The target is a carrier domain-containing protein from Micromonosporaceae, and the sequence used may be just one domain of it. The site is a largely helical surface with adjoining loops, addressed here by a nanobody (VHH).

Target sequence: MQATFAAVAERISVTSGVAVDRLRPETTLKELALDSFLLVEMAVDLQEEFDAIFTQEDLHRVSTVGDLVELLNTTQAADVRARSAANHG

Starting nanobody: QVQLVETGGGLVQPGGSLRLSCTASGFNVRRNVMTWYRQAPGKQRELVAVILGELGETNYTDSVRGRFTISRDNTKNMVYLQMNSLKPEDTAVYYCNVLGNRSWGQGTQVTVSS

Folding the sequences together gives this model.
Amino acid sequence: MQATFAAVAERISVTSGVAVDRLRPETTLKELALDSFLLVEMAVDLQEEFDAIFTQEDLHRVSTVGDLVELLNTTQAADVRARSAANHG
Amino acid sequence: QVQLVETGGGLVQPGGSLRLSCTASGFNVRRNVMTWYRQAPGKQRELVAVILGELGETNYTDSVRGRFTISRDNTKNMVYLQMNSLKPEDTAVYYCNVLGNRSWGQGTQVTVSS
């Protein structure tokens, strides 16, 4: 469930076609040349893979692959607490 | 609570048209990324169309570009998918969703058959 750079980079490689060994935490999403369709597709895939929830505003704040990894880990923690509350409700 | 209800599916001949509707509640479609997905039997769900941003920028998977149009009505809190020039390969259950929601509705069946 924890998002790692390696796992996120592999997903990005599948979506963008950029070889995984060319991705770094400082790689920007802009330099991946992803259009809005591919960005949304990747975002949804990442939410499912890492059990994460993030919004359009969250995506606007993400510049690099490292930022995206951090976002995924931040939203996982909140989602886990929310999910635990719902299970007992 | 977030709910999305898809309607408007049906049986149609190749070359025909359908308009799908998505009624959203629990959030506003205006400031959210809205999507249409589809899932054919035995296949993984695939993204078909997106509408995002304040200006409502749209984009589509290549196989439907020029035939399908996503749109939204912010006052009714609805999203639409106009499907023209339908082909048998468009046969699937169609789902509407919003970025940040990991639950899927029941969808609406579209069947294109002669």

All structures and binding outcomes below come from computation, and none from experiment. Numbering is sequential along each chain and follows no antibody scheme.

At the start, nanobody framework and CDR2 residues cover the target helix bearing Ser36, Phe37, Val40, Glu41 and Val44. CDR1 meets target Gln56, while CDR3 lies by target Gln47 and the loop from Asp51 to Thr55. Each trial makes substitutions in the best nanobody so far, the working design, and is compared with it. The partners named for a substituted residue always belong to the target.

Trial 1 introduces Asn59→Arg/Gly100→Asp, and the predicted binding verdict is unfavorable. In CDR2, arginine keeps the contact with Phe37 but loses the asparagine's hydrogen bond to Ser36, and nanobody Glu57 loses its bond to that serine too. In CDR3, Asp100 only grazes the target, and the backbone hydrogen bond to Gln47 passes to nanobody Leu99. The lost bonds to Ser36 are a plausible cost.

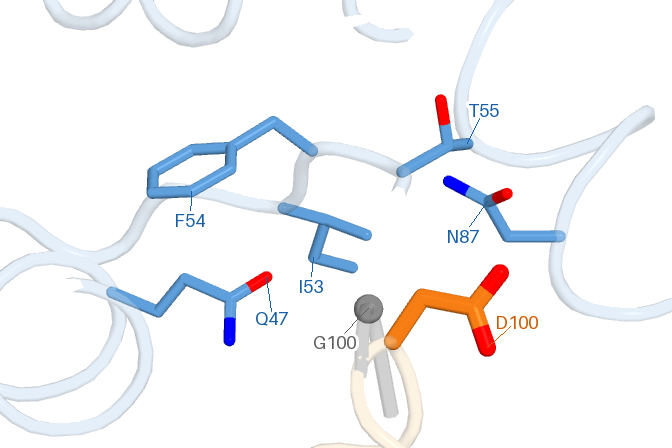
Gly100→Asp near target Gln47, Ile53, Phe54 and Thr55, with the old side chain gray, the new one orange and target residues blue, as in all close-ups. Only one of the repeated predictions is pictured each time, with dashes for its possible hydrogen bonds; the text counts only contacts that most of the models share.

Trial 2 places Val33→Ile/Arg102→Lys on the binder, and computed affinity roughly matches that of the working design, which is retained. Isoleucine in CDR1 reproduces the valine's contacts with Val40 and Gln56. Lysine in CDR3 keeps the salt bridge to Asp51 and bonds to the Gln47 backbone. It gives up the arginine's salt bridge to Asp79 but also escapes the like charge of Arg83, effects that may offset each other.

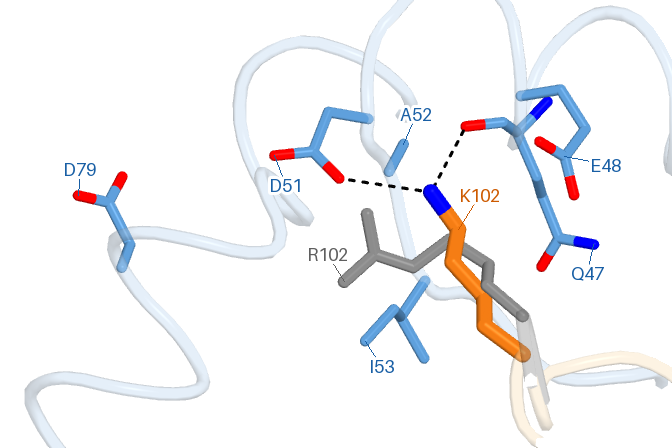
Arg102→Lys among target Gln47, Asp51, Ile53 and Asp79.

Trial 3 assesses Val50→Phe/Gly53→Ala/Gly100→Gln, whose modelled binding is weaker than that of the working design. In CDR2, Phe50 adds Ser36 to its partners Phe37 and Val40, and Ala53 gains a backbone hydrogen bond to Gln56. Gln100 makes little contact, and nanobody Leu99 takes over the bond to Gln47. However, nanobody Val33 loses target Val40, and nanobody Leu52 and Glu57 lose target Ser36, suggesting that the larger ring displaces its neighbors from the helix.

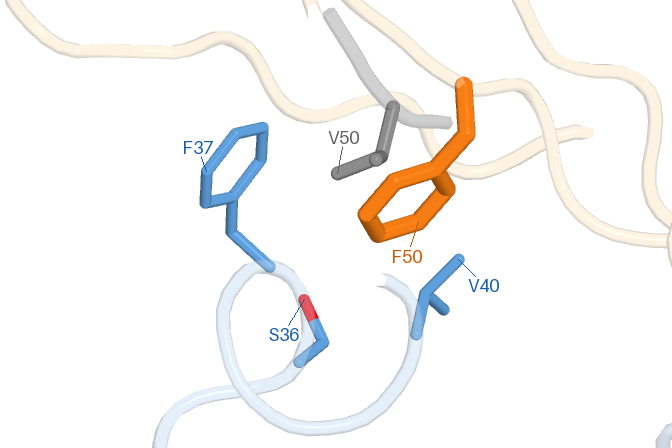
Val50→Phe beside target Ser36, Phe37 and Val40.

In simulations of the complex for trial 4, Val33→Asn/Leu99→Ile/Arg102→Lys binds far less favorably than the working design. No reliable binding orientation emerges, so contacts cannot explain the result. Since Lys102 is tolerated in trial 2, suspicion falls on the polar asparagine facing hydrophobic Val40, or on the β-branched isoleucine at CDR3 position 99.

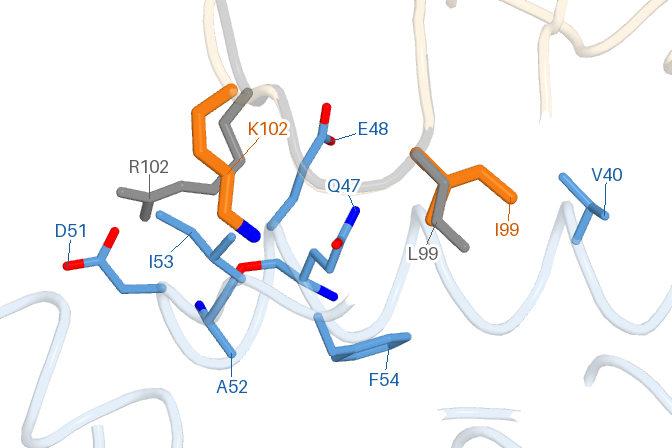
Arg102→Lys and Leu99→Ile laid onto the earlier design's pose, near target Val40, Gln47, Asp51 and Phe54.

For Val50→Trp/Gly100→Phe, in trial 5, the computed verdict is strongly unfavorable. The model again fails to settle on a placement. Valine at position 50 already touches Phe37 and Val40, and Gly100 sits close enough to Gln47 to bond through its backbone, so either site may lack room for a large aromatic ring.

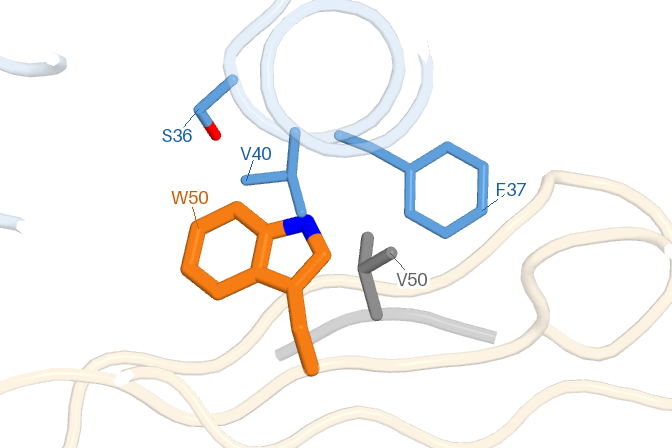
Val50→Trp with target Ser36, Phe37 and Val40.

With Val33→Ala/Leu99→Phe in trial 6, predicted affinity is about level with the working design, which stays in place. Where leucine only brushes the target, phenylalanine rests against Ala43, Val44, Gln47, Phe54, Thr55 and Gln56. Ala33 keeps the backbone bond to Gln56 but loses the valine's side-chain packing. Nanobody Tyr37 also loses target Val44, and nanobody Leu52 and Glu57 lose target Ser36. These losses may cancel what the ring adds.

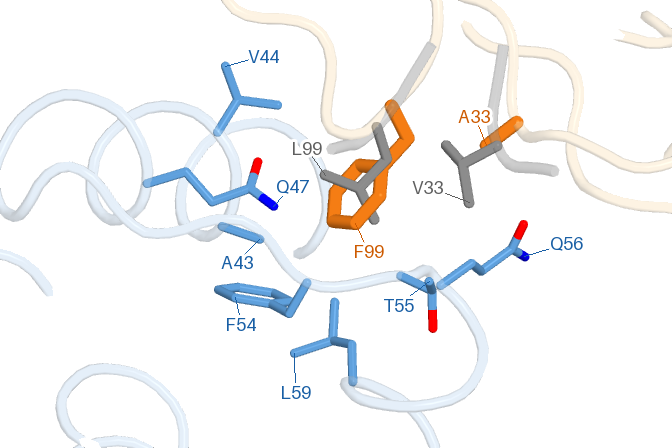
Leu99→Phe and Val33→Ala with target Ala43, Val44, Gln47, Phe54 and Gln56.

Trial 7 examines Arg31→Thr/Gly53→Leu/Asn59→Leu, and binding is predicted to be weaker than in the working design. Thr31 in CDR1 drops a marginal contact with Gln56, which Leu53 now leans against. Leu59 touches Ser36 and Phe37, but its hydrocarbon side chain cannot form a hydrogen bond. The contacts of nanobody Val33 with target Val40, and of nanobody Leu52 and Glu57 with target Ser36, also vanish. The added nonpolar contact apparently does not compensate.

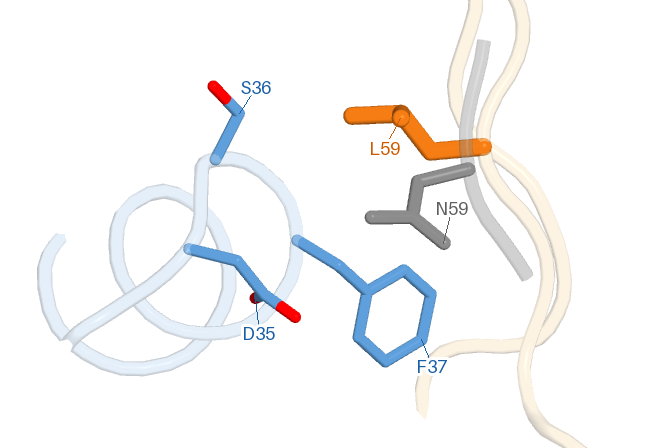
Asn59→Leu beside target Asp35, Ser36 and Phe37.

In the modelled complex of trial 8, Gly53→Arg/Gly100→Ala binds about as favorably as the working design and is not adopted. Arg53 reaches Gln56 and forms a salt bridge with target Glu57. Ala100 lacks the glycine's backbone bond to Gln47 and makes only light contact, while the nanobody's own Glu57 loses its bond to target Ser36. The new ion pair may simply balance these losses.

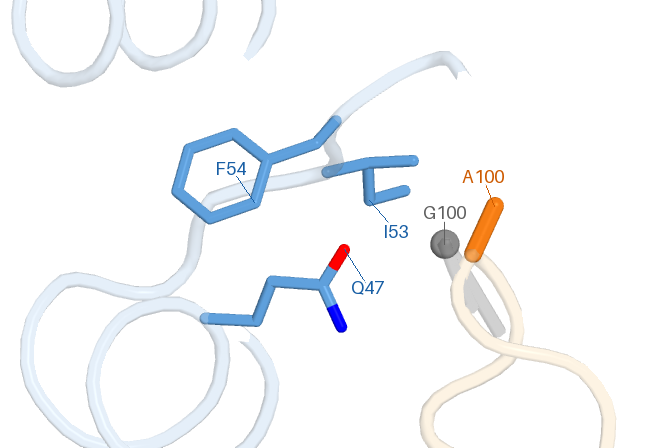
Gly100→Ala near target Gln47, Ile53 and Phe54.

Trial 9 turns to Asn32→His/Asn59→Ser/Arg102→Asp, for which the predicted verdict is unfavorable. His32 in CDR1 gains a backbone hydrogen bond to Gln56. Ser59 touches Ser36 and Phe37 without the hydrogen bond, perhaps because it is too short. Asp102 pairs with Arg81 but abandons Gln47, Asp51, Ile53 and Asp79, as might be expected of a carboxylate placed near acidic residues. Either loss could account for the result.

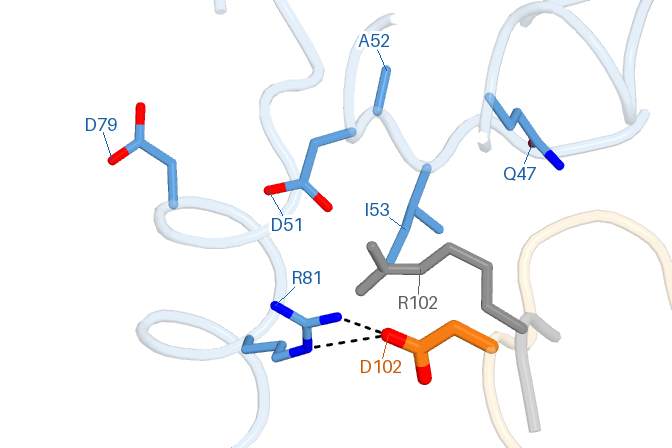
Arg102→Asp with target Gln47, Asp51, Asp79 and Arg81.

Trial 10 places Gly53→Ser/Leu99→Phe/Arg102→His on the binder, and computed affinity rises relative to the working design. The serine hydroxyl turns a glancing contact with Gln56 into a hydrogen bond, and Phe99 again covers the patch around Ala43, Val44 and Phe54. His102 replaces the arginine's salt bridges with hydrogen bonds to Asp51 and the Ala52 backbone, and avoids Arg83. Nanobody Tyr37 and Glu57 lose their contacts with target Val44 and Ser36, respectively. The gain cannot be assigned to any one substitution, and all three enter the working design.

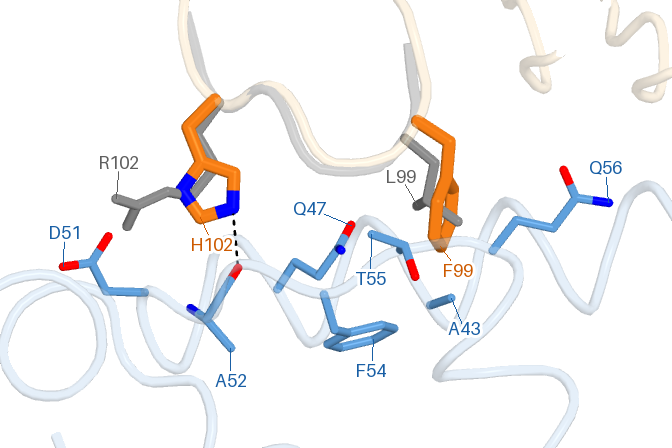
Leu99→Phe and Arg102→His with target Ala43, Gln47, Asp51, Ala52 and Phe54.

Trial 11 assesses Asn59→Arg/Phe99→Met, whose modelled binding is weaker than that of the new working design. Arg59 once more forfeits the hydrogen bond to Ser36, and methionine keeps only Thr55 and Gln56 of the ring's partners. Backbone-mediated hydrogen bonds appear from nanobody Ser53 to target Gln56 and from nanobody Gly100 and His102 to target Gln47, but they seem insufficient to offset the losses.

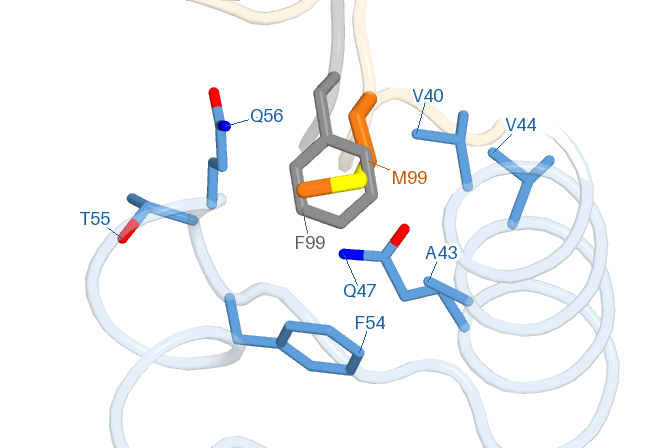
Phe99→Met with target Ala43, Val44, Gln47, Thr55 and Gln56.

In simulations for trial 12, Asn59→Asp/Phe99→Val/Gly100→Arg binds far less favorably than the working design. The nanobody finds no dependable position, leaving no new contacts to interpret. Possible causes are an acid close to target Asp35, a short β-branched residue in place of the ring, and a long charged side chain near target Ile53 and Phe54.

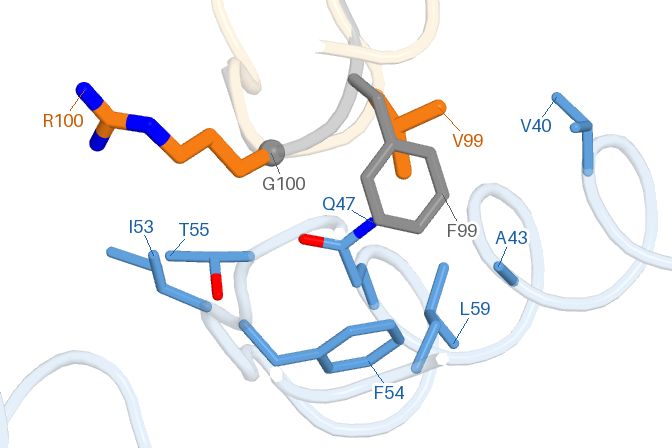
Phe99→Val and Gly100→Arg with target Ala43, Gln47, Ile53, Phe54 and Thr55.

For Asn32→Ser/Leu52→Met/Phe99→Leu, in trial 13, the computed verdict is unfavorable. Ser32 loses a faint contact with Gln56. Met52 in CDR2 extends from Ser36 to Val40 and Gln56, and nanobody Ser53 gains a backbone bond to target Gln56. Leu99, however, presses only against Gln47, and this shrunken footprint is the likeliest cost.

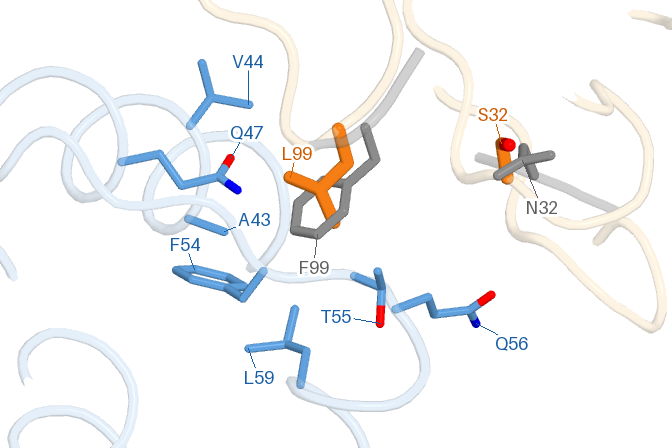
Phe99→Leu and Asn32→Ser with target Ala43, Val44, Gln47, Phe54 and Gln56.

With Asn32→Asp/His102→Arg in trial 14, predicted affinity approximately matches the working design, which is kept. Position 32 remains at the fringe of Gln56. Arginine trades the histidine's hydrogen bonds for a salt bridge to Asp51 and a bond to the Gln47 backbone, and also touches Glu48. This acidic edge appears to accept either a hydrogen-bond donor or a cation.

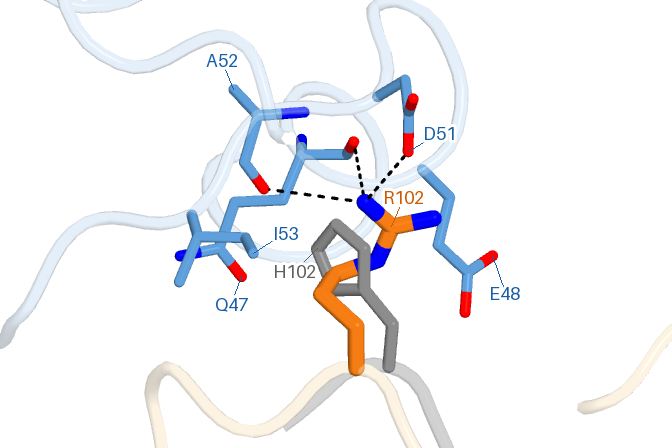
His102→Arg among target Gln47, Glu48, Asp51 and Ala52.

Trial 15 examines Phe99→Leu/His102→Lys, and binding is predicted to be weaker than in the working design. Leucine merely skims the surface that the ring covers. Lysine forms a salt bridge to Asp51 and a bond to the Gln47 backbone, much as arginine does in trial 14. That resemblance points to position 99 as the main cost, though it does not isolate it.

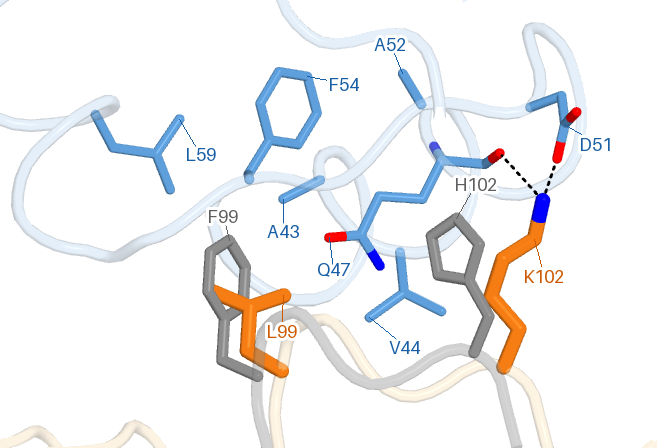
Phe99→Leu and His102→Lys with target Ala43, Val44, Gln47, Asp51 and Phe54.

In the modelled complex of trial 16, Asn32→Asp/Asn59→Asp/Phe99→Ile binds far less favorably than the working design. Asp32 remains peripheral, as in trial 14. Asp59 still touches Phe37 but loses the bond to Ser36 and brings its negative charge close to Asp35, while Ile99 makes only slight contact. Charge repulsion and lost packing probably compound each other.

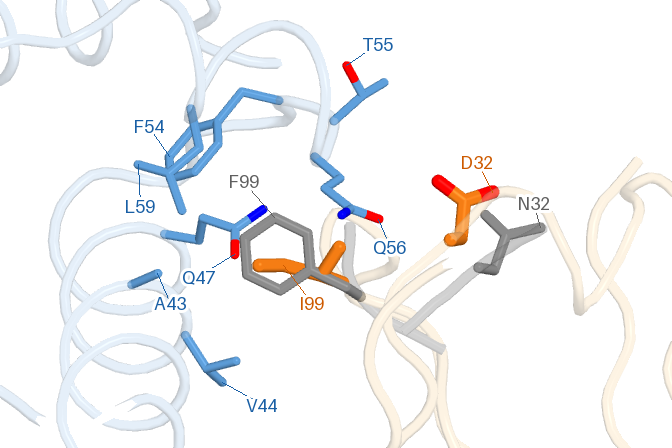
Phe99→Ile and Asn32→Asp with target Ala43, Val44, Gln47, Phe54 and Gln56.

Trial 17 introduces Phe99→Met/Gly100→Val, and the predicted verdict is favorable. Methionine gives up most of the ring's packing but keeps Thr55 and forms a backbone hydrogen bond to Gln47. Valine lies against Ile53 and Thr55, where glycine offers no side chain, and nanobody Ser53 adds a backbone bond to target Gln56. Unlike trial 11, this variant combines Met99 with both Asn59 and Val100, so the benefit of methionine may depend on its context. Both substitutions are carried forward.

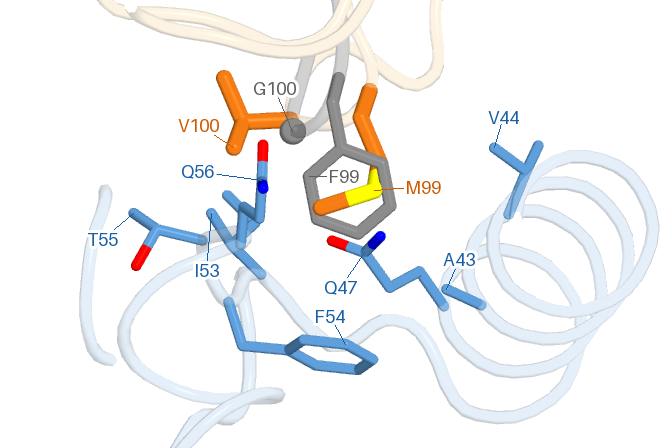
Phe99→Met and Gly100→Val with target Gln47, Ile53, Phe54, Thr55 and Gln56.

The best design overall is that of trial 17, which differs from the start by Gly53→Ser/Leu99→Met/Gly100→Val/Arg102→His. It is predicted to bind far better than the starting nanobody, with moderate confidence in the modelled interface.

Final nanobody: QVQLVETGGGLVQPGGSLRLSCTASGFNVRRNVMTWYRQAPGKQRELVAVILSELGETNYTDSVRGRFTISRDNTKNMVYLQMNSLKPEDTAVYYCNVMVNHSWGQGTQVTVSS

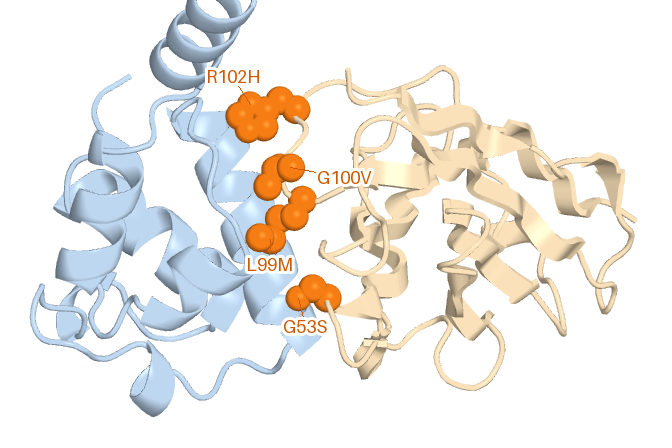
The whole final complex, with the target pale blue, the nanobody pale orange and the side chains that differ from the start as orange spheres.

Against the target helix, the predictions favor moderately sized side chains: nanobody Leu47, Val50 and Thr61 around target Phe37, and nanobody Val33 and Val50 against target Val40. They also favor asparagine at position 59, which bonds to target Ser36 while touching Phe37. Every variant that replaces it fares worse, although always alongside other changes. At position 53, the favored design has a small hydrogen-bonding serine facing target Gln56.

In CDR3, the predictions favor phenylalanine at position 99 or, better, methionine paired with a compact hydrophobic valine at position 100 against target Ile53 and Thr55. Position 102 suits a donor or cation, such as histidine or arginine, beside target Gln47 and Asp51. The features to avoid, judging from variants with several changes each, are aromatic bulk at position 50, asparagine at 33, acids at 59 or 102, β-branched residues at 99, and large or charged side chains at 100.